Engineer: The target is a flavin reductase-like domain-containing protein: MKLHPVDPKELTPGLLQAFGTKNALLTAGDWEHCNTMTIGWCQAGRLWNLPVCTVYVRPERYTYQFMEDQDYFTVSVLPEGEKKTMALCGSRSGRDMDKIKECGLTVRYGAGGAPFFEEAEAVLVCRKLYVQDMAPECVVAGQEKILPYYGEKGGWHRIYTGEIAEAYSAD

The starting design is an 81-residue minibinder: SEELRRLFRALSPEEKERAKDIIYDVIIEMAKNDGLVSKERAAELLREAAEENPDNPEVRRFLAEAAIVGDPDAFLDVIEN

The predicted pose of the binder on its target:
Amino acid sequence: MKLHPVDPKELTPGLLQAFGTKNALLTAGDWEHCNTMTIGWCQAGRLWNLPVCTVYVRPERYTYQFMEDQDYFTVSVLPEGEKKTMALCGSRSGRDMDKIKECGLTVRYGAGGAPFFEEAEAVLVCRKLYVQDMAPECVVAGQEKILPYYGEKGGWHRIYTGEIAEAYSAD
Amino acid sequence: SEELRRLFRALSPEEKERAKDIIYDVIIEMAKNDGLVSKERAAELLREAAEENPDNPEVRRFLAEAAIVGDPDAFLDVIEN
Repeated sequence: MKLHPVDPKELTPGLLQAFGTKNALLTAGDWEHCNTMTIGWCQAGRLWNLPVCTVYVRPERYTYQFMEDQDYFTVSVLPEGEKKTMALCGSRSGRDMDKIKECGLTVRYGAGGAPFFEEAEAVLVCRKLYVQDMAPECVVAGQEKILPYYGEKGGWHRIYTGEIAEAYSAD
Repeated sequence: SEELRRLFRALSPEEKERAKDIIYDVIIEMAKNDGLVSKERAAELLREAAEENPDNPEVRRFLAEAAIVGDPDAFLDVIEN
């Protein structure tokens, strides 16, 4: 089964759950240069009466510059069992290797020329609407669970919320 | 590391497949928490995986060495050639 477009305003509960619970590839760039990384944190839903997707990137990640430079980003959920791809994209830096070529991923282009992967079982193509840095003073509770993510292990995430301009499913 | 590579190359094809699966799982667990995982946590996960494979002494030796190394890039270099 290959990817076919679905209405972003009519995402099924199963698709919404996939982006909220499965590991995925966050991708940004264009035909000339793009980068991907494994993410475990993503939320898809509704904000400003739009279908939206929110992702989180630390300033230290190579993907950060692509997220900053591009108007669009994509989130691709891969089929279960793509462990090599998820491990490589989660641990290797795009500075040091071409992860897309190494993993044998086939790039497709959506709205705004945004890159995503043919091998995915679900894809969101997102137009960046809102960015905000997480800040320690904004943590109102759960500090013992939240603060260990930050400091020597890395900087506070930048929050990127985008409108879902296109969505695809392999069903 | 040369020792990690030597141990991996000595594994049977079945043992290599098992070792690779475990290494990928550890790396994915580290990645999904976006930097919460340290070398100590990686070592802990690898030691736990070794204990879960009592009938695979060569795989256990490889995982024990990987736990000492504690570097996902090194694991990937070894298992991917």

How does it sit?

Analyst: Every structure and binding effect here is computed, not measured. The binder's second helix lays Tyr24, Ile27 and Ile28 against the target helix bearing Lys83 and Ala87, while its Asp21 and Asp25 pair with that lysine. In the following loop, binder Asp34 meets target Arg58, Arg61 and His157. From the binder's fifth helix, Asp73 and Asp77 reach target Arg92, and Glu80 reaches target Lys84.

Engineer: Does Ala31Thr/Lys32Glu make this a better or a worse binder?

Analyst: Neither; predicted binding stays comparable. Thr31 keeps alanine's contact with target Gly90, hydrogen-bonds to that backbone and touches target Thr38. Glu32 retains the backbone hydrogen bond to target Trp41 and adds a bond to target Asn23. The extra contacts bring no net gain, so the starting design remains the current lead.

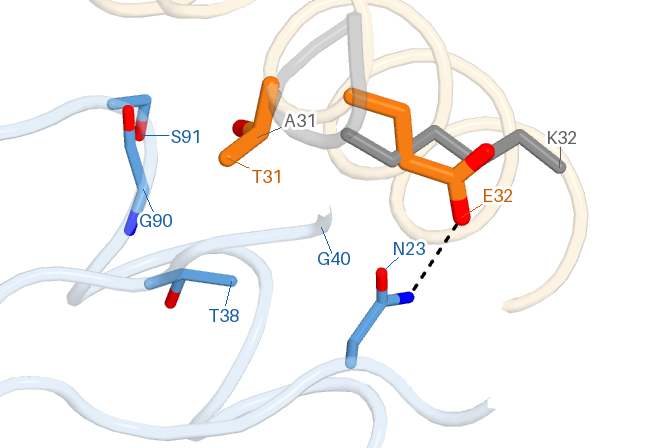
Ala31Thr/Lys32Glu, with old side chains gray, new ones orange, and target residues including Asn23, Thr38 and Gly90 blue. Here and below, any dashes link polar atoms that lie close in one sampled model; the text counts only contacts that most of the models share.

Engineer: Does the Asp34Leu variant bind less well than the current lead?

Analyst: Yes, far less well in the prediction. Asp34 forms salt bridges with target Arg58 and Arg61 and hydrogen-bonds to target His157, while its backbone bonds to Arg58. With leucine, the binder has no reliable placement. A bulky hydrocarbon may fit this polar site poorly or disturb the loop's shape.

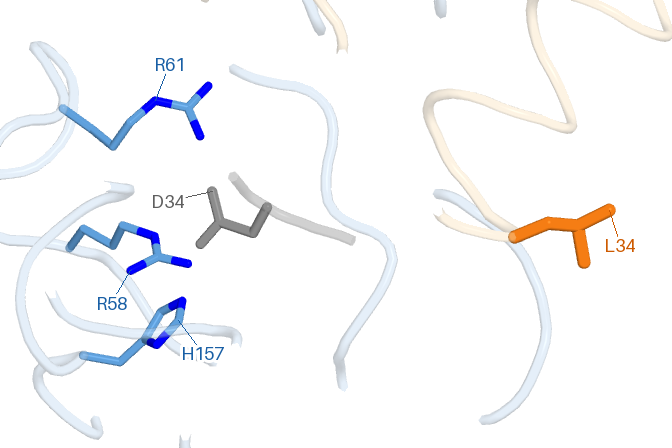
Asp34Leu overlaid on the earlier pose, beside target Arg58, Arg61 and His157.

Engineer: Does Asp34Thr/Asp77Ser strengthen binding?

Analyst: No, predicted binding gets much weaker. The swaps remove the acids facing target Arg58 and Arg61 at one site and Arg92 at another, and no convincing complex emerges. Small hydroxyl side chains apparently cannot replace both, though their separate effects are unknown.

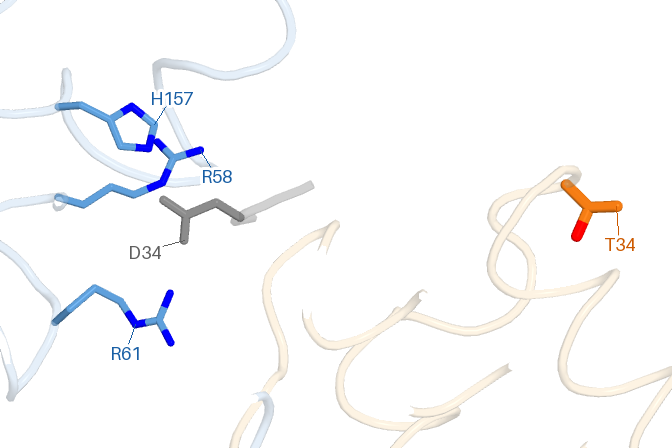
Asp34Thr overlaid on the earlier pose, near target Arg58, Arg61 and His157.

Engineer: Verdict on Asp25Tyr/Asp77Gln?

Analyst: Strongly detrimental, as modelled. Binder Asp25 rests against target Lys83 and pairs with its charge, while binder Asp77 pairs with target Arg92. Neutral replacements cannot make those salt bridges, which may explain the loss, but the variant's position is too uncertain to describe new contacts.

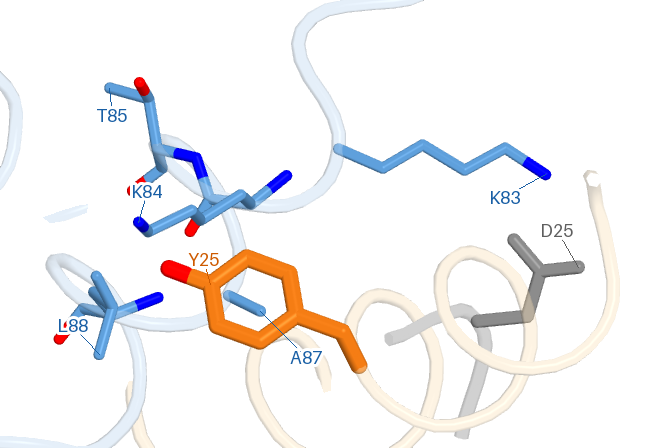
Asp25Tyr superimposed on the earlier pose, with target Lys83, Lys84 and Ala87.

Engineer: Is the Ala31Ser version a better binder than the current lead?

Analyst: No, they are predicted to be on par. Alanine sits against target Gly90, whereas serine only grazes it and target Asn23, Thr38 and Gly40. Contacts gained elsewhere, including binder Leu36 against target Arg58, yield no advantage, so alanine stays.

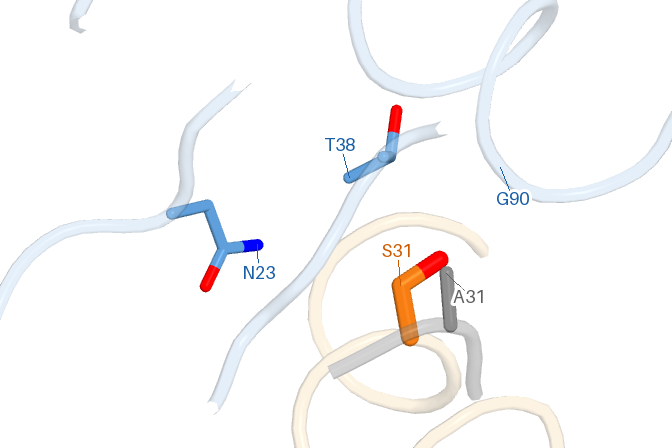
Ala31Ser beside target Asn23, Thr38 and Gly90.

Engineer: Is the binder better or worse with Asp25Tyr/Glu80Gln?

Analyst: Much worse, by prediction. The acids that pair with target Lys83 and Lys84 are gone, and the binder finds no dependable orientation. Asp25Tyr has now appeared in two heavy losses, which makes it suspect, but each time another acid disappears with it.

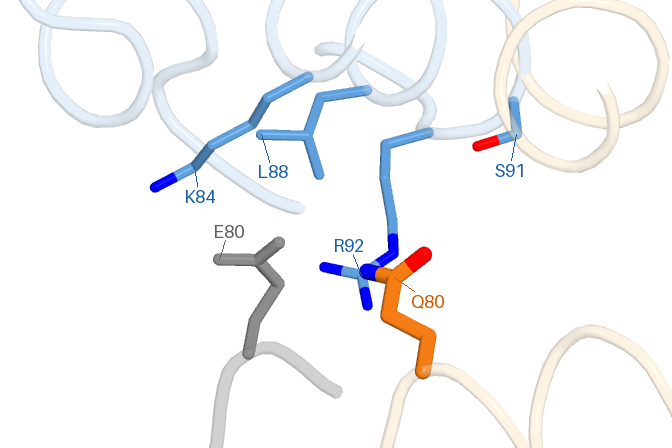
Glu80Gln overlaid on the earlier pose, near target Lys84, Leu88 and Arg92.

Engineer: Does Ile79Val bind less well than the current lead?

Analyst: No, it is expected to bind just as well. Neither side chain at this fifth-helix position has a lasting contact with the target, so trimming a carbon plausibly matters little. The starting design still leads.

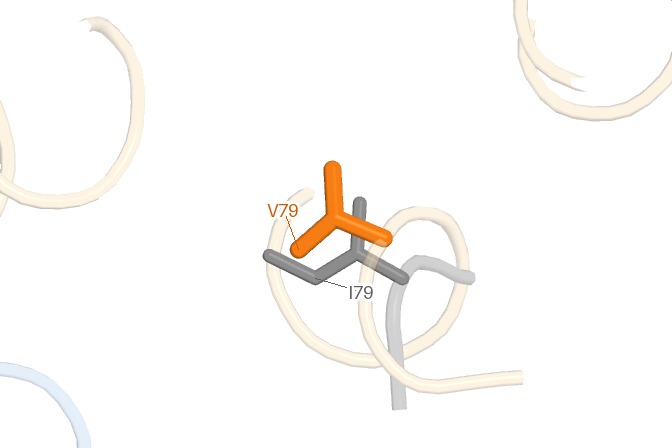
Ile79Val, with no target residue close enough to draw.

Engineer: Does Ala31Asn/Lys32His strengthen binding?

Analyst: No, computed binding stays about the same. Asn31 lies against target Gly90, as alanine does. His32 keeps the backbone bond to target Trp41, adding a hydrogen bond to target Asn23 and contact with Gly40. New polar contacts may only repay the cost of shedding water, and the pair is not kept.

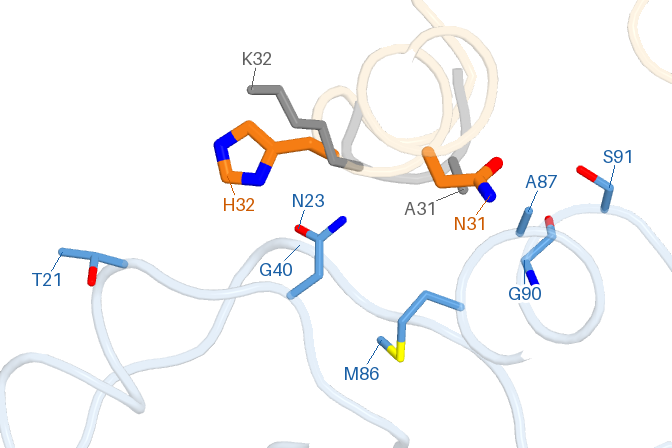
Ala31Asn/Lys32His among target Asn23, Gly40, Ala87 and Gly90.

Engineer: Verdict on Ile27Leu/Ser38Asp?

Analyst: Beneficial in the prediction, and it becomes the current lead. Leu27 covers target Ala87 just as isoleucine does. In the binder's loop, Ser38 has no regular partner, whereas Asp38 forms a salt bridge with target Lys153. That charge pair is a plausible source of the gain, although the leucine could contribute too.

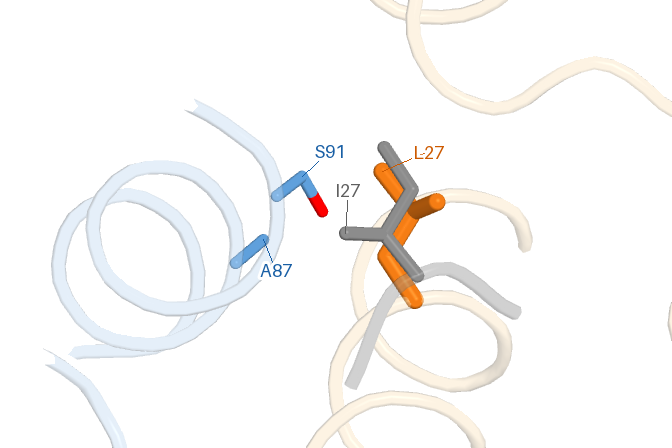
Ile27Leu next to target Ala87 and Ser91.

Engineer: Is the Asp34Met/Asp73Trp version better than this lead?

Analyst: No, it is predicted to be a far poorer binder. Asp34 engages target Trp41, Arg58, Arg61 and His157, and Asp73 pairs with target Arg92. With both replaced, there is no trustworthy pose. Large hydrophobic groups probably suit these arginine-lined sites badly, though neither swap can be blamed alone.

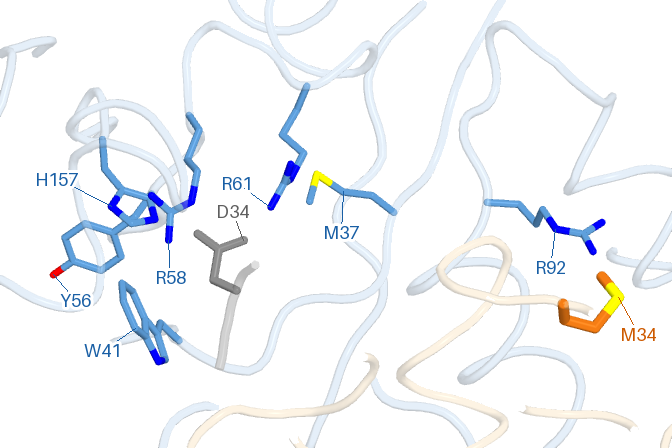
Asp34Met superimposed on the earlier pose, among target Trp41, Arg58, Arg61 and His157.

Engineer: Does Lys32Ala make a better or a worse binder?

Analyst: A better one, as computed, and the swap is carried forward. Lys32, near the end of the second helix, bonds to target Trp41 only through its backbone. Alanine just brushes target Asn23, Ile39, Gly40 and Trp41, so the contacts do not explain the gain. Perhaps a short side chain is easier to accommodate here.

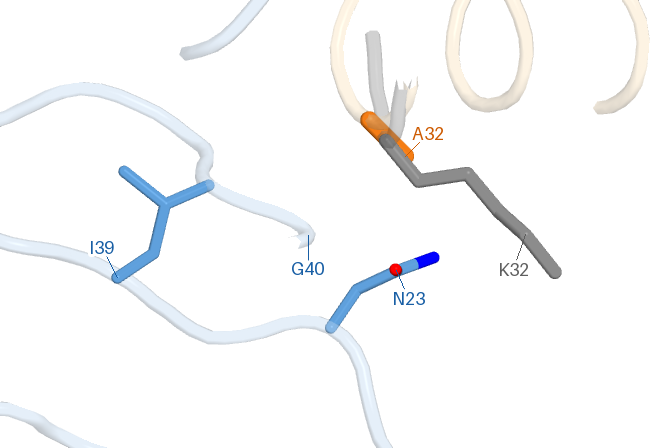
Lys32Ala facing target Asn23, Ile39 and Gly40.

Engineer: Does Gly35Met/Asp73Asn bind less well than the current lead?

Analyst: No, it is predicted to bind better, and both swaps stay. Gly35 hardly reaches the target, but methionine lies against target Tyr149 and Lys153. Binder Asn33 also settles against that tyrosine as binder Leu36 leaves it. Asn73 trades the salt bridge with target Arg92 for a hydrogen bond. Methionine covering an aromatic ring and lysine's hydrocarbon stem could explain the benefit, but it is not tested alone.

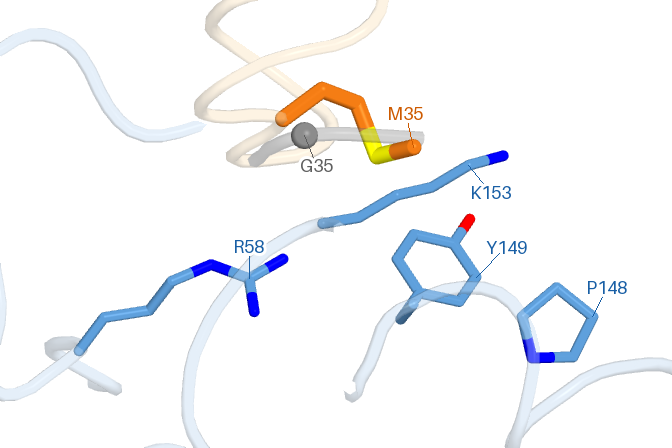
Gly35Met with target Arg58, Pro148, Tyr149 and Lys153.

Engineer: Does Ala32Gln/Leu36Glu strengthen binding?

Analyst: No, modelled binding gets weaker, so the lead stands. Where the old residues make only glancing contact, Gln32 hydrogen-bonds to target Asn23 and, through its backbone, Gly40 and Trp41, while Glu36 forms a salt bridge with target Arg61. Binder Asn33 loses its packing against target Tyr149. That loss or the cost of burying polar groups might outweigh the additions, but the contacts offer no clear explanation.

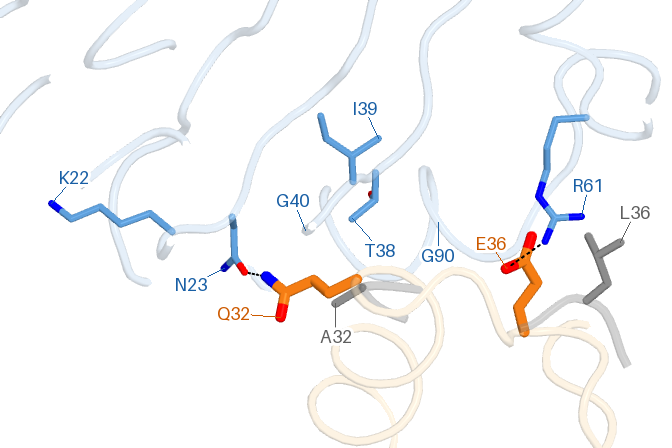
Ala32Gln/Leu36Glu near target Asn23, Gly40 and Arg61.

Engineer: Verdict on Asp34Pro/Val37Leu?

Analyst: Neutral, by prediction, and it is not adopted. Pro34 gives up the salt bridges to target Arg58 and Arg61 and the bond to His157, yet keeps the backbone bond to Arg58 and leans on target Trp41. Leu37 loses valine's faint touch on target Lys153. Binder Asp38 also lets go of that lysine, while binder Met35 and Leu36 gain target Pro148 and Tyr150, respectively. So the charge at 34 is dispensable in this setting, possibly because proline holds a suitable loop shape and new packing compensates.

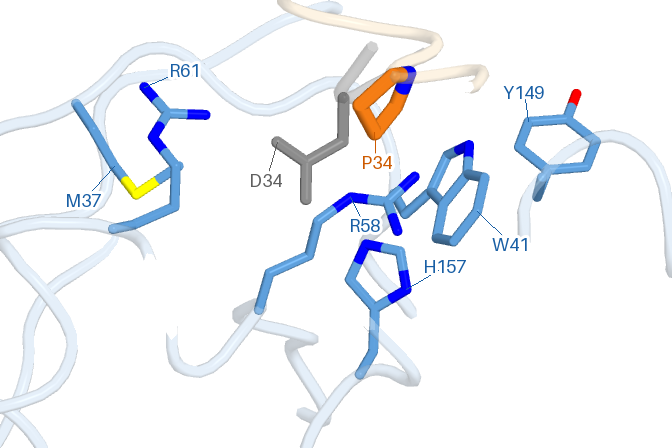
Asp34Pro among target Trp41, Arg58, Arg61 and His157.

Engineer: Is the Leu36Gln/Val37Gly version better than the current lead?

Analyst: Yes, it is the better binder in the prediction and takes the lead. Leu36 merely skims target Arg61, whereas glutamine's amide hydrogen-bonds to it and to the backbone of target Gly90. Gly37 drops valine's slight contact with target Lys153, and binder Leu76 gains packing against target Leu88. The amide seems suited to these polar partners, and glycine may help the loop adjust, but their shares cannot be separated.

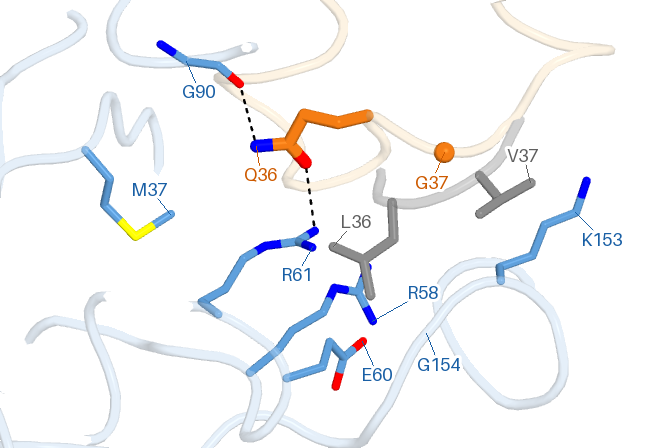
Leu36Gln/Val37Gly beside target Arg61, Gly90 and Lys153.

Engineer: Does Tyr24Thr/Ala32Met make it better or worse?

Analyst: Far worse, as predicted, so neither swap stays. Tyr24 spans target Lys83, Lys84 and Ala87, while threonine reaches only Lys83. Met32 presses against target Asn23 and Gly40 but lacks alanine's backbone-to-backbone bond with Gly40. Binder Glu80 gains a salt bridge to target Arg92, yet binder Asp21 and Asp25 lose contacts with target Lys83, and binder Met35 leaves target Lys153. Losing the broad ring, crowding position 32, or both could be responsible.

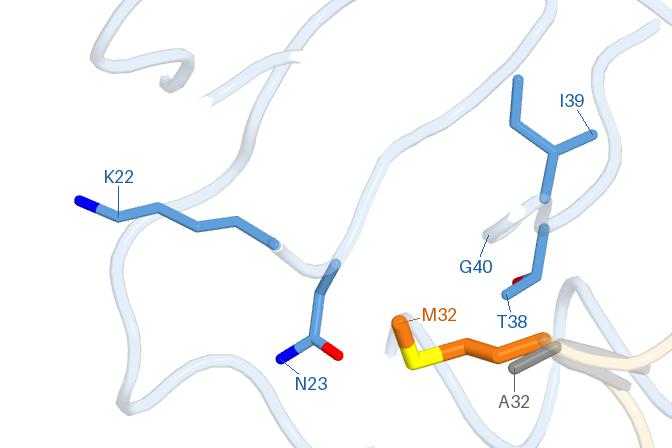
Ala32Met near target Asn23, Thr38, Ile39 and Gly40.

Engineer: Which design comes out best overall?

Analyst: The one carrying Ile27Leu/Lys32Ala/Gly35Met/Leu36Gln/Val37Gly/Ser38Asp/Asp73Asn. It is predicted to bind far better than the start, with a confidently modelled interface.

Its sequence is: SEELRRLFRALSPEEKERAKDIIYDVLIEMAANDMQGDKERAAELLREAAEENPDNPEVRRFLAEAAIVGDPNAFLDVIEN

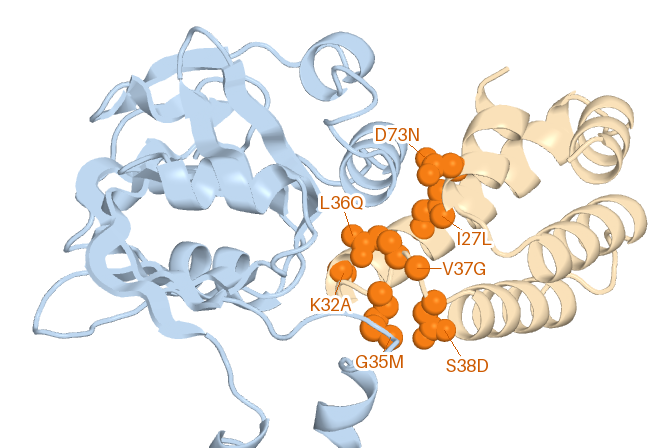
The final complex, with the target pale blue, the binder pale orange and side chains that differ from the start as orange spheres.

Engineer: What does this target want from a binder?

Analyst: The predictions favor hydrophobic packing bordered by acids. Binder Tyr24, Leu27 and Ile28 cover the target helix around Ala87, and binder Leu76 meets target Leu88. Binder Asp21 and Asp25 pair with target Lys83, Glu80 with target Lys84, and Asp77 with target Arg92, where a neutral Asn73 is also acceptable.

Around the binder's loop, they favor a small alanine at 32, with its backbone against target Gly40 and Trp41, and aspartate at 34, facing target Arg58 and Arg61. They also favor methionine at 35 against target Tyr149, glutamine at 36 followed by glycine, and an acid at 38 for target Lys153, although those gains all come from paired swaps. Binder positions 31 and 79 tolerate the modest changes tried.

They argue against leucine at 34 and, on evidence from pairs, against threonine or methionine there; proline is the only replacement tried that holds level. Paired swaps also caution against shrinking Tyr24, lengthening Ala32 or removing two interface acids together. Extra contacts alone do not ensure better predicted binding.